The starting design was a 94-residue minibinder that laid its strands and loops against a helix and nearby loops of phosphoglycerate mutase from Taphrinomycotina. Everything said here about structure and binding rests on computation, with no experiment behind it.

Target sequence: MGKRDPRLYVLRHGQTAWSEIGKHTSFTDLSLTEKGAELVKKSAAAMVGENKLIDPSRIGKVFVSPRARAQETLALLGLPESVPVETTELLKEYDYGEYEGLLTKEIQEKSGKADWEIWLDGCPGGEMPEQVEARIDVLIQKARKELHEKVYDGTATEEEQQRCDVLFVAHGHILRGTAARWLNLPLNRGRDFQLDAGGVGVLSYEHHTINEPAVNRWNLIAF

Starting design: MLYESYFKVKDEDDGEEFILKLIIDIDGDDVTVKIIDMTDGDETELKGTAKAEIEPNSLMINSVRFKKLEITFTDKDGKKHKAKIDKANAKKKN

Modelled complex:
């Protein structure tokens, strides 16, 4: 009997007016553009459904950022109401503080650092990388404890085994950081995991053990 | 004024690691803290206290910056810990 490994799916929200032009968006509660919503709908039609990449019958829990753009993206997936959803502040985007609404060039000028980078330098009035790492680690551990560990320790019921997958719906920097932290890498390695608006990643395990986290697929967009 | 954030901390004596949500109440010179242990992904309120060194001119309505934040807390097994957090931000709660 081949038992499947549990998965963590990540989904970055679709395009907003600010993401289209490269403005850093955290607490500014923008909605999806029409193009962003259409891309998400098209991608969901290809990837979400029975026996598709994201099969709702296998999802035990969705965690979603409270931001409108993430909530709207989740809604466009058309998941059954029976799939549990938790809105959590742990999935809010990196708090850009004084850099909210700025282009990278503007941040470089304002900070006085031409090679400023979010992963190392942080944001005055917002979050430092260590704080972002902390809250990502909380949610990863929550997902593992609630849904994944029991698959491997033999305590999962048949229903829990069937519905052991988790979905995070959130933002670019937070989800790229999630990939790094899933692999026990420093948060700054999130820079290596590109994730476009509407992009999907799949995190799982090797050798059917909780101790060997792995990336199954990354930055999938259906056209 | 209430502020909050998440911190990874290490016990100063044995290096045991925790992930804490701190809810920090600043009232003039008085700093008190609600400490929530989130290390295992659940929320458990712990007993503890804090001493804060606030960066000059950084206490605002919406945010505060700490030069140093020292916390003393008792974990869920009754063991006492002391930890120090250097250079941290917190945002207004609410």
């Amino acid at each position: 009997m081949g038992k499947r490994d549990p998965r963590l799916y990540v989904l970055r929200h679709g395009q907003t007016a600010w993401s289209e032009i490269g403005k850093h968006t955290s607490f500014t509660d923008l909605s999806l553009t029409e193009k962003g919503a259409e891309l998400v709908k098209k991608s969901a039609a290809a990837m979400v459904g029975e026996n598709k990449l994201i099969d709702p019958s296998r999802i035990g829990k969705v965690f979603v950022s409270p931001r409108a753009r993430a909530q709207e993206t989740l809604a466009l997936l058309g998941l059954p109401e029976s799939v549990p959803v938790e809105t959590t502040e742990l999935l809010k985007e990196y708090d850009y503080g004084e850099y909210e609404g700025l282009l990278t060039k503007e941040i470089q000028e304002k900070s006085g650092k031409a090679d400023w980078e979010i992963w190392l330098d942080g944001c005055p009035g917002g979050e430092m990388p260590e704080q972002v790492e902390a809250r990502i680690d909380v949610l990863i551990q929550k997902a593992r404890k609630e849904l994944h560990e029991k698959v491997y320790d033999g305590t999962a019921t048949e229903e829990e085994q069937q519905r052991c997958d988790v979905l995070f719906v959130a933002h670019g920097h937070i989800l790229r950081g999630t990939a790094a932290r899933w692999l026990n890498l420093p948060l700054n390695r999130g820079r290596d995991f590109q994730l476009d608006a509407g992009g999907v990643g799949v995190l799982s395990y090797e050798h059917h053990t909780i101790n060997e986290p792995a990336v199954n697929r990354w930055n999938l967009i259906a056209f | 004024m209430l502020y909050e954030s998440y911190f990874k901390v290490k016990d100063e004596d044995d290096g045991e690691e925790f992930i804490l949500k701190l809810i920090i109440d600043i009232d003039g010179d008085d700093v008190t803290v609600k400490i929530i242990d989130m290390t295992d992904g659940d929320e458990t309120e712990l007993k503890g206290t804090a001493k804060a060194e606030i960066e000059p001119n950084s206490l605002m309505i919406n945010s505060v910056r700490f030069k140093k934040l020292e916390i003393t807390f008792t974990d869920k097994d009754g063991k006492k810990h002391k930890a120090k957090i250097d250079k941290a931000n917190a945002k207004k709660k609410n």

On the binder's first strand, Ser5 hydrogen-bonded to target Gln131, Tyr6 rested on Leu90 and Arg135, and Lys8 paired with Glu133 and Asp137. Farther along the target helix, binder Ile19 and Met38 met Val138, while Asp40 and Asp42 formed salt bridges with Lys145. On the seventh strand, binder Asn89 and Lys91 reached the target loop around Gly125. Each design below was compared with the baseline, the best design up to that point. Swapped residues are always the binder's, and their contact partners are the target's.

The first design swapped Tyr6 to Phe and Asn89 to Leu. Tyr6 lay against Leu90 and Arg135, and Asn89 hydrogen-bonded to Gln131 and the Gly126 backbone. With these swaps, predicted binding weakened greatly. Phe6 kept the same neighbours, but Leu89 retained only the backbone bond to Gln131. Losing the asparagine's amide, the tyrosine's hydroxyl or both may have been the cause.

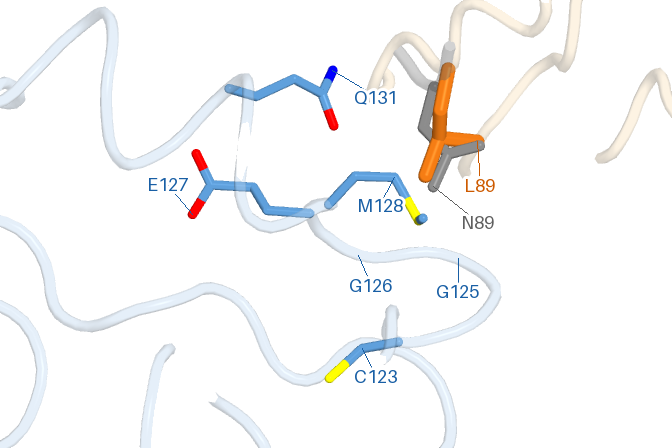
Asn89 to Leu near Gly126 and Gln131, with the old side chain gray, the new one orange and target residues blue. Throughout, dashed lines are the polar contacts of just the one model drawn; the text counts only contacts that most of the models share.

Tyr6 to Phe was next paired with Gly41 to Ser, at a loop residue that grazed Val138, Gln141 and Lys142. This variant was predicted to engage the target far less strongly than the baseline. Ser41 settled against Gln141 and Lys142, but binder Asp40 lost its salt bridge. Glycine allows turns that other residues resist, so the loop may have shifted, though Phe6 was also a suspect.

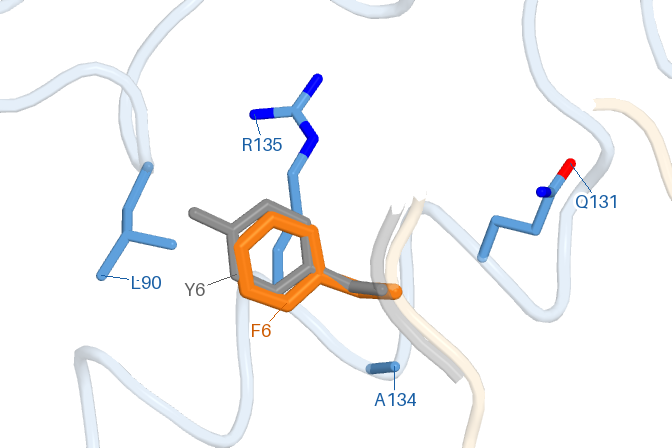
Tyr6 to Phe beside target Leu90 and Arg135.

Consider next Tyr6 to Arg, Lys8 to Tyr and Met38 to Tyr. The old residues supplied the packing on Leu90 and Arg135, the salt bridges to Glu133 and Asp137, and contact with Val138, respectively. The swaps hurt predicted binding badly, and no reliable pose emerged. Plausibly, a positive charge was unwelcome beside Arg135 and was missed beside the acids.

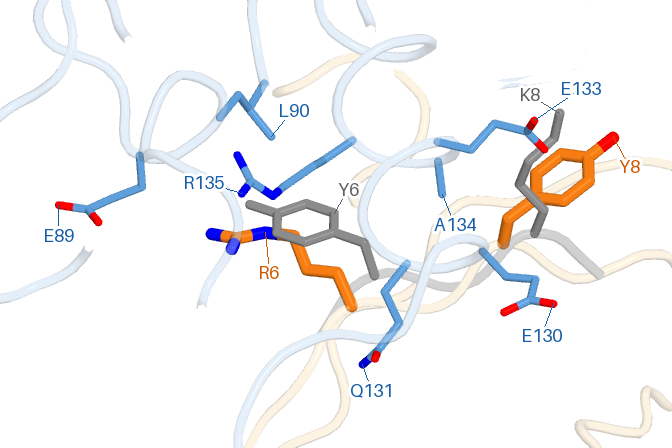
Lys8 to Tyr and Tyr6 to Arg near target Leu90, Glu133 and Arg135.

Leu59 to Glu and Met60 to Ile changed loop residues that had no stable contact with the target. Against the baseline, the predicted advantage went to the variant, and both swaps were carried forward. Glu59 found no lasting partner, but Ile60 nestled against Pro124 and Gly125, and binder Ser63 also reached Gly125. The branched side chain may have helped seat this loop.

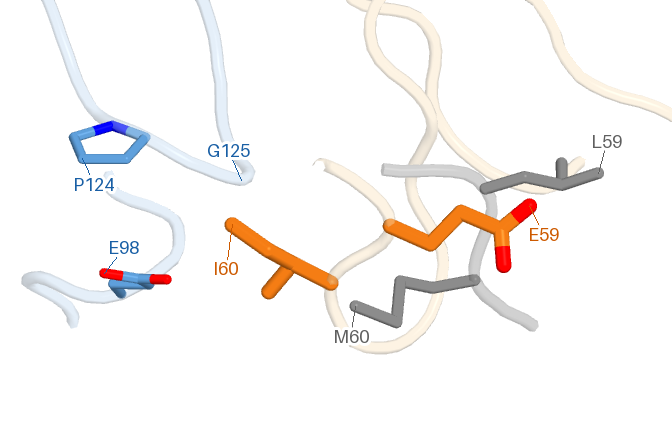
Met60 to Ile and Leu59 to Glu near target Glu98, Pro124 and Gly125, with the old binder laid onto the new pose.

Then came Met38 to Ala and Lys91 to Arg. Met38 touched Val138, while Lys91 bonded to Asp95 and the Gly125 backbone. As a result of the pair, predicted affinity rose, making this the new baseline. Arg91 kept the lysine's bonds and added packing on Phe27. Ala38 still touched Val138, which binder Tyr6 now reached too. The smaller residue may have allowed a closer fit, though neither swap was tested alone.

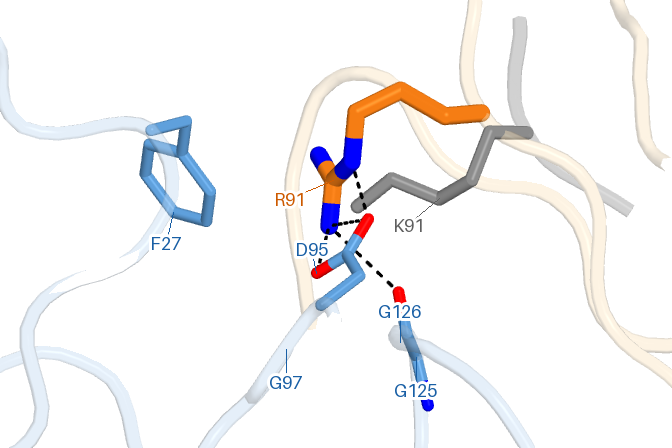
Lys91 to Arg among target Phe27, Asp95 and Gly125.

The following design swapped Ser5 to Leu and Ala38 to Ile, at the hydrogen bond to Gln131 and the contact with Val138. Predicted binding moved sharply downward. Leu5, whose side chain cannot hydrogen-bond, only brushed Gln131. Ile38 stayed on Val138, but binder Tyr6 lost touch with it, suggesting that the added bulk got in the way.

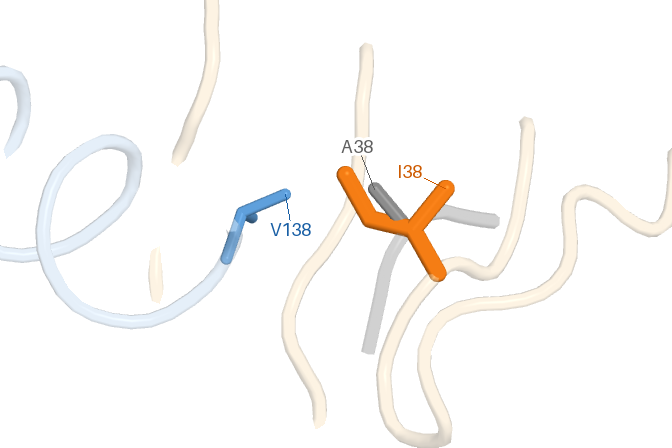
Ala38 to Ile against target Val138.

Lys8 to Tyr, Ile19 to Trp and Asp40 to Tyr replaced the partner of Glu133 and Asp137, a residue resting on Ala134 and Val138, and a partner of Lys145. With all three applied, predicted binding fell steeply, leaving no dependable pose. Large rings probably crowded the helix while removing the charges that matched it.

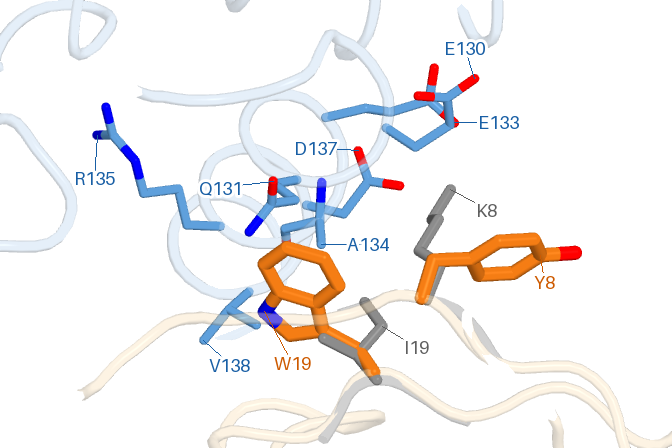
Lys8 to Tyr and Ile19 to Trp near target Glu133, Asp137 and Val138, with the variant laid onto the earlier pose.

Another design swapped Ile19 to Leu, Asp40 to Glu and Arg91 to Lys. Ile19 lay on Ala134 and Val138, Asp40 paired with Lys145, and Arg91 touched Phe27, Asp95 and Gly125. The variant bound far less strongly than the baseline in the model. Leu19 traded Ala134 for Asp137, and Lys91 lost Phe27. Glu40 kept its salt bridge, but those from binder Lys8 to Glu133 and Asp42 to Lys145 disappeared. Similar side chains had apparently been different enough to disturb their neighbours.

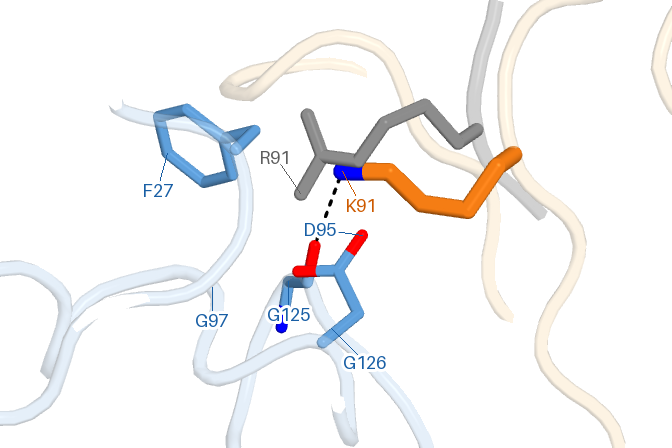
Arg91 to Lys near target Phe27, Asp95 and Gly125.

Now take Lys8 to Glu, Glu59 to Thr and Arg91 to Gln. Lys8 and Arg91 held salt bridges to target acids, and Glu59 by now lay against the like-charged Glu98. The combination did great harm to predicted binding, and no trustworthy pose was found. Repulsion of Glu8 by Glu133 and Asp137 was a likely contributor.

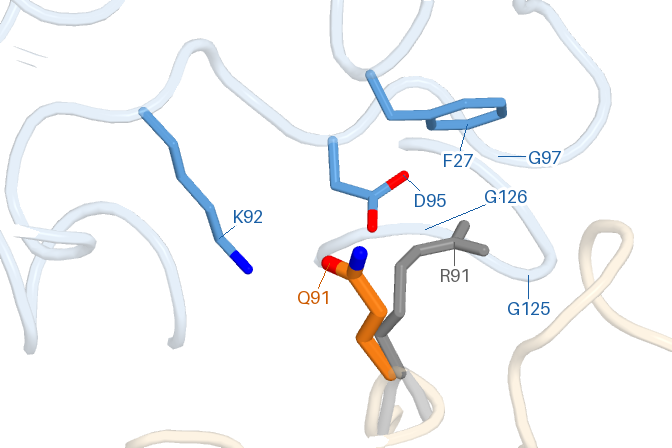
Arg91 to Gln near target Phe27 and Asp95, with the variant laid onto the earlier pose.

Phe7 to Ala and Ala38 to Ile altered residues resting on Gln131 and Val138, respectively. The predicted comparison strongly favored the baseline, and the variant could not be placed with confidence. Ile38 may again have been too bulky, or removing the phenylalanine ring may have unsettled the first strand.

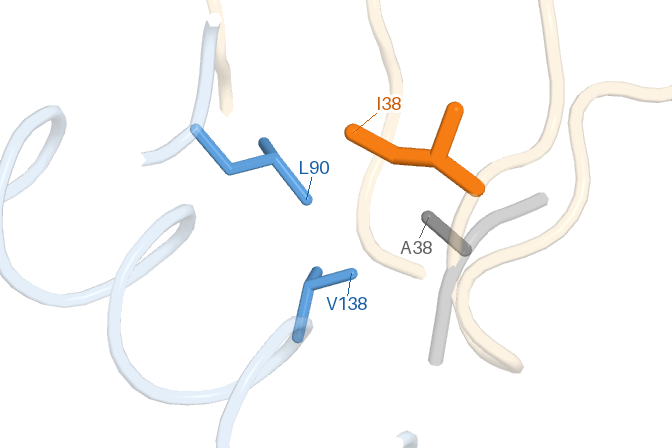
Ala38 to Ile near target Leu90 and Val138.

Next were Asp37 to Glu, Glu55 to Ile and Arg91 to Thr. Only Arg91 had steady partners, namely Phe27, Asp95 and Gly125. These swaps brought a gain in predicted affinity, and all three joined the baseline. Glu37 and Ile55 stayed clear of the target, while Thr91 gave up the arginine's contacts and sat against Gly126 and Glu127. Binder Ser5, Tyr6 and Asp40 gained packing along the helix. The Asp95 salt bridge was evidently dispensable, perhaps because a short side chain fitted this loop well.

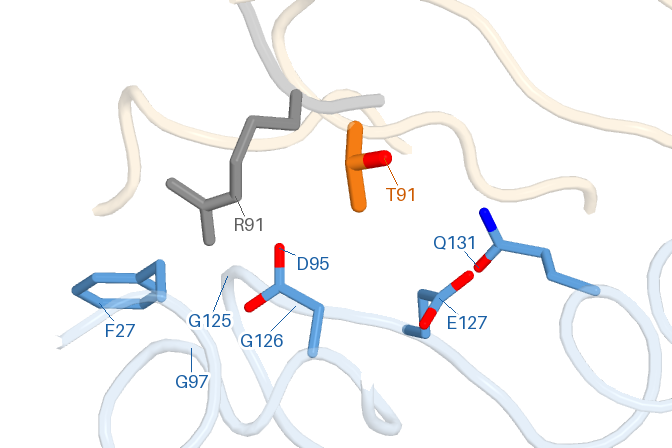
Arg91 to Thr near target Asp95, Gly126 and Glu127.

A further design swapped Asp40 to Gln, Arg65 to Met and Asn89 to Gln. Asp40 paired with Lys145, Arg65 skimmed Met128, and Asn89 contacted Gly126, Met128 and Gln131. The predicted direction for binding was downward. Gln89 added bonds to the Cys123 and Gly125 backbones, Gln40 bonded to Gln141, and Met65 made no lasting contact. However, neither position 40 nor binder Asp42 now formed a salt bridge with Lys145, which may have outweighed the new bonds.

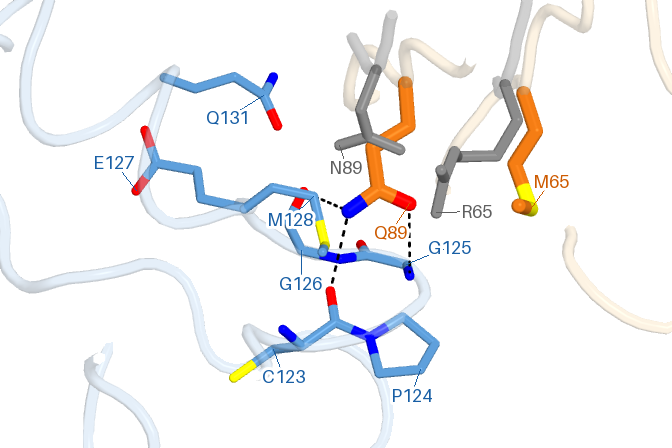
Asn89 to Gln and Arg65 to Met near target Gly125, Gly126, Met128 and Gln131.

Asp40 to Glu, Arg65 to Met and Asn94 to His changed the partner of Lys145, the light touch on Met128 and a terminal residue without steady contacts. When they were applied, modelled binding weakened markedly. Glu40 held Lys145 and His94 just reached Asp95, but binder Asp42 lost its salt bridge and Ile19 left Asp137. The longer acid may have been a poorer fit for the loop.

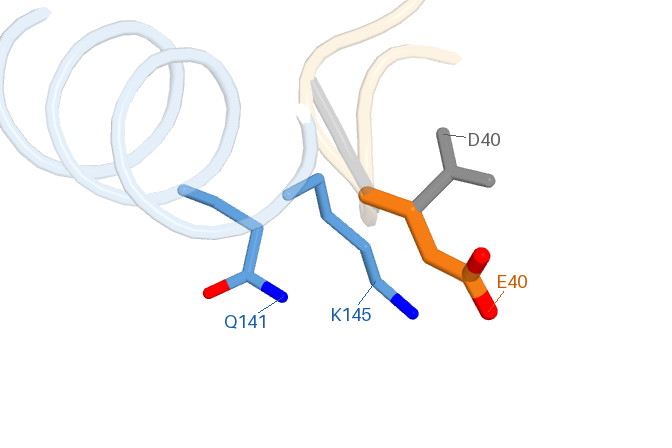
Asp40 to Glu beside target Gln141 and Lys145.

Phe7 to Met and Lys8 to Gln replaced a residue grazing Ala134 and the partner of Glu133 and Asp137. This variant was predicted to hold the target much less strongly than the baseline. Met7 grazed Ala134 as before, while Gln8 made only faint contact with Ala134 and Asp137. Losing the charge pairing probably mattered more than any relief of repulsion from nearby target Arg181.

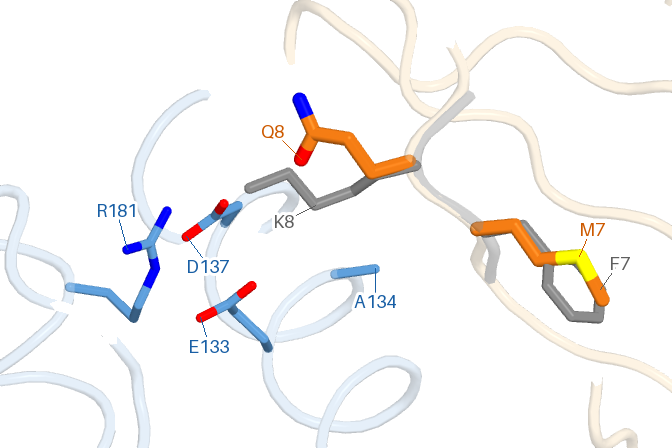
Lys8 to Gln and Phe7 to Met near target Glu133, Ala134, Asp137 and Arg181.

Turn to Asp40 to Glu with Glu59 to Ile, where the old residues paired with Lys145 and brushed Glu98, respectively. The swaps hurt predicted binding. Glu40 preserved the salt bridge, Ile59 had no steady partner, and binder Ile61 gained contact with Glu98. These contacts did not explain the decline.

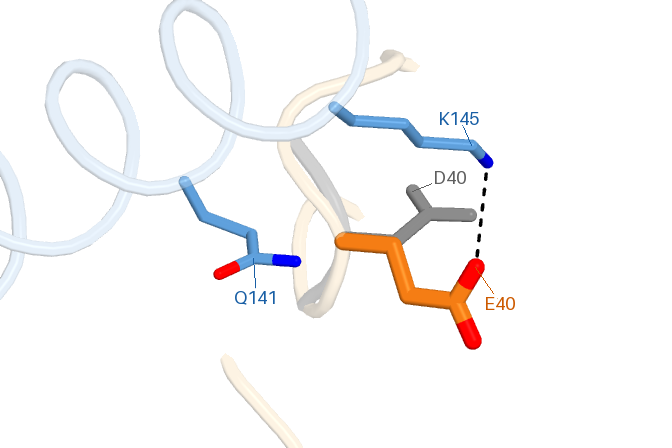
Asp40 to Glu near target Gln141 and Lys145.

Gly41 to Asp, Glu59 to Asp and Ala90 to Phe all changed lightly engaged residues: Gly41 near Val138, Gln141 and Lys142, Glu59 near Glu98, and Ala90 near Gln131. The baseline held a large predicted advantage. Asp59 and Phe90 made little or no contact, and Asp41 came close to the like-charged Glu146. Binder Asp40 and Asp42 both lost their bridges to Lys145, again suggesting that this loop depended on glycine.

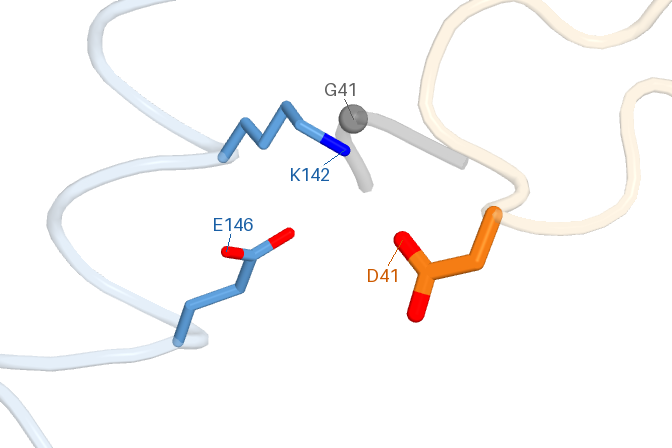
Gly41 to Asp near target Lys142 and Glu146, with the old binder laid onto the new pose.

Lys8 to Asn, Ala38 to Gln and Glu59 to Ala altered the contacts with Glu133 and Asp137, with Val138 and, faintly, with Glu98. As a result, much predicted affinity was lost. Asn8 hydrogen-bonded to Asp137 but could form no salt bridge, and Ala59 had no steady partner. Gln38 touched Val138, while binder Ile19 lost that contact and the bridges to Lys145 vanished. Lost charge and added bulk may both have contributed.

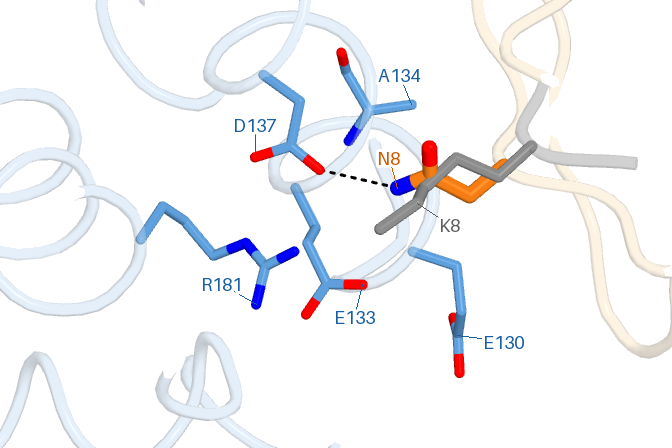
Lys8 to Asn near target Glu133, Ala134 and Asp137.

Ser5 to Thr and Gly41 to Glu replaced a partner of Gln131 and the glycine skimming Val138, Gln141 and Lys142. Predicted binding went steeply down. Thr5 kept the hydrogen bond, but Glu41 approached Glu146, and binder Asp40 and Asp42 again lost their bridges to Lys145. A distorted loop, perhaps aggravated by repulsion, was the likelier cause.

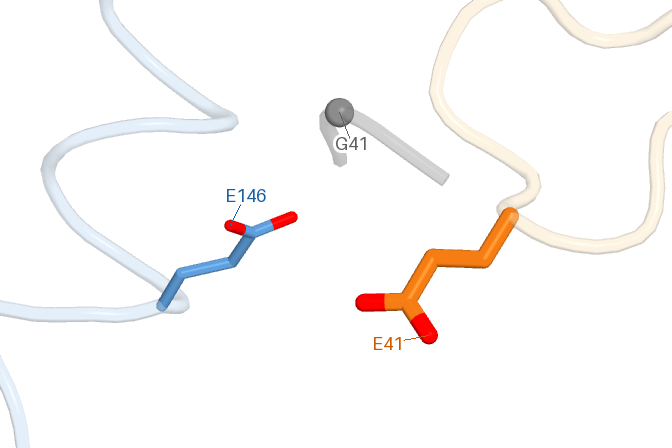
Gly41 to Glu near target Glu146, with the old binder laid onto the new pose.

The best design overall was therefore the baseline that introduced Thr91. It differed from the start by Asp37 to Glu, Met38 to Ala, Glu55 to Ile, Leu59 to Glu, Met60 to Ile and Lys91 to Thr. Its interface was modelled with confidence, and its predicted binding was far better than the start's.

Final design: MLYESYFKVKDEDDGEEFILKLIIDIDGDDVTVKIIEATDGDETELKGTAKAEIIPNSEIINSVRFKKLEITFTDKDGKKHKAKIDKANATKKN

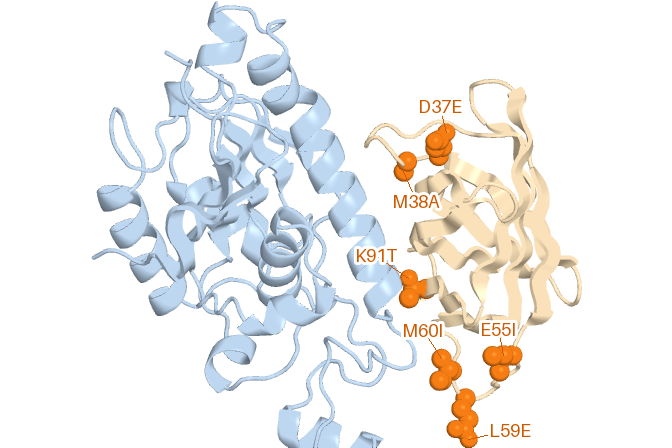
The final complex, with the target pale blue, the binder pale orange and side chains that differ from the start as orange spheres.

Because swaps always came in groups, the lessons for single positions are inferences. Along the target helix, the predictions favored a small hydrogen-bonding Ser5 at Gln131, Tyr6 across Leu90, Ala134, Arg135 and Val138, and a positive Lys8 between Glu133 and Asp137. They favored Ile19 and a small Ala38 at Val138, and the short acids Asp40 and Asp42 at Lys145, with a flexible Gly41 between them. Against the target loops, they favored the amide of Asn89 at Gly126, a compact Thr91 at Gly126 and Glu127, and Ile60, which ended up on Glu98.

The predictions argued against removing or reversing the charge at binder position 8, replacing Tyr6 or Gly41, enlarging Ala38, and lengthening or neutralizing Asp40. Overall, they favored matched charges along the helix, with closely fitting side chains between them.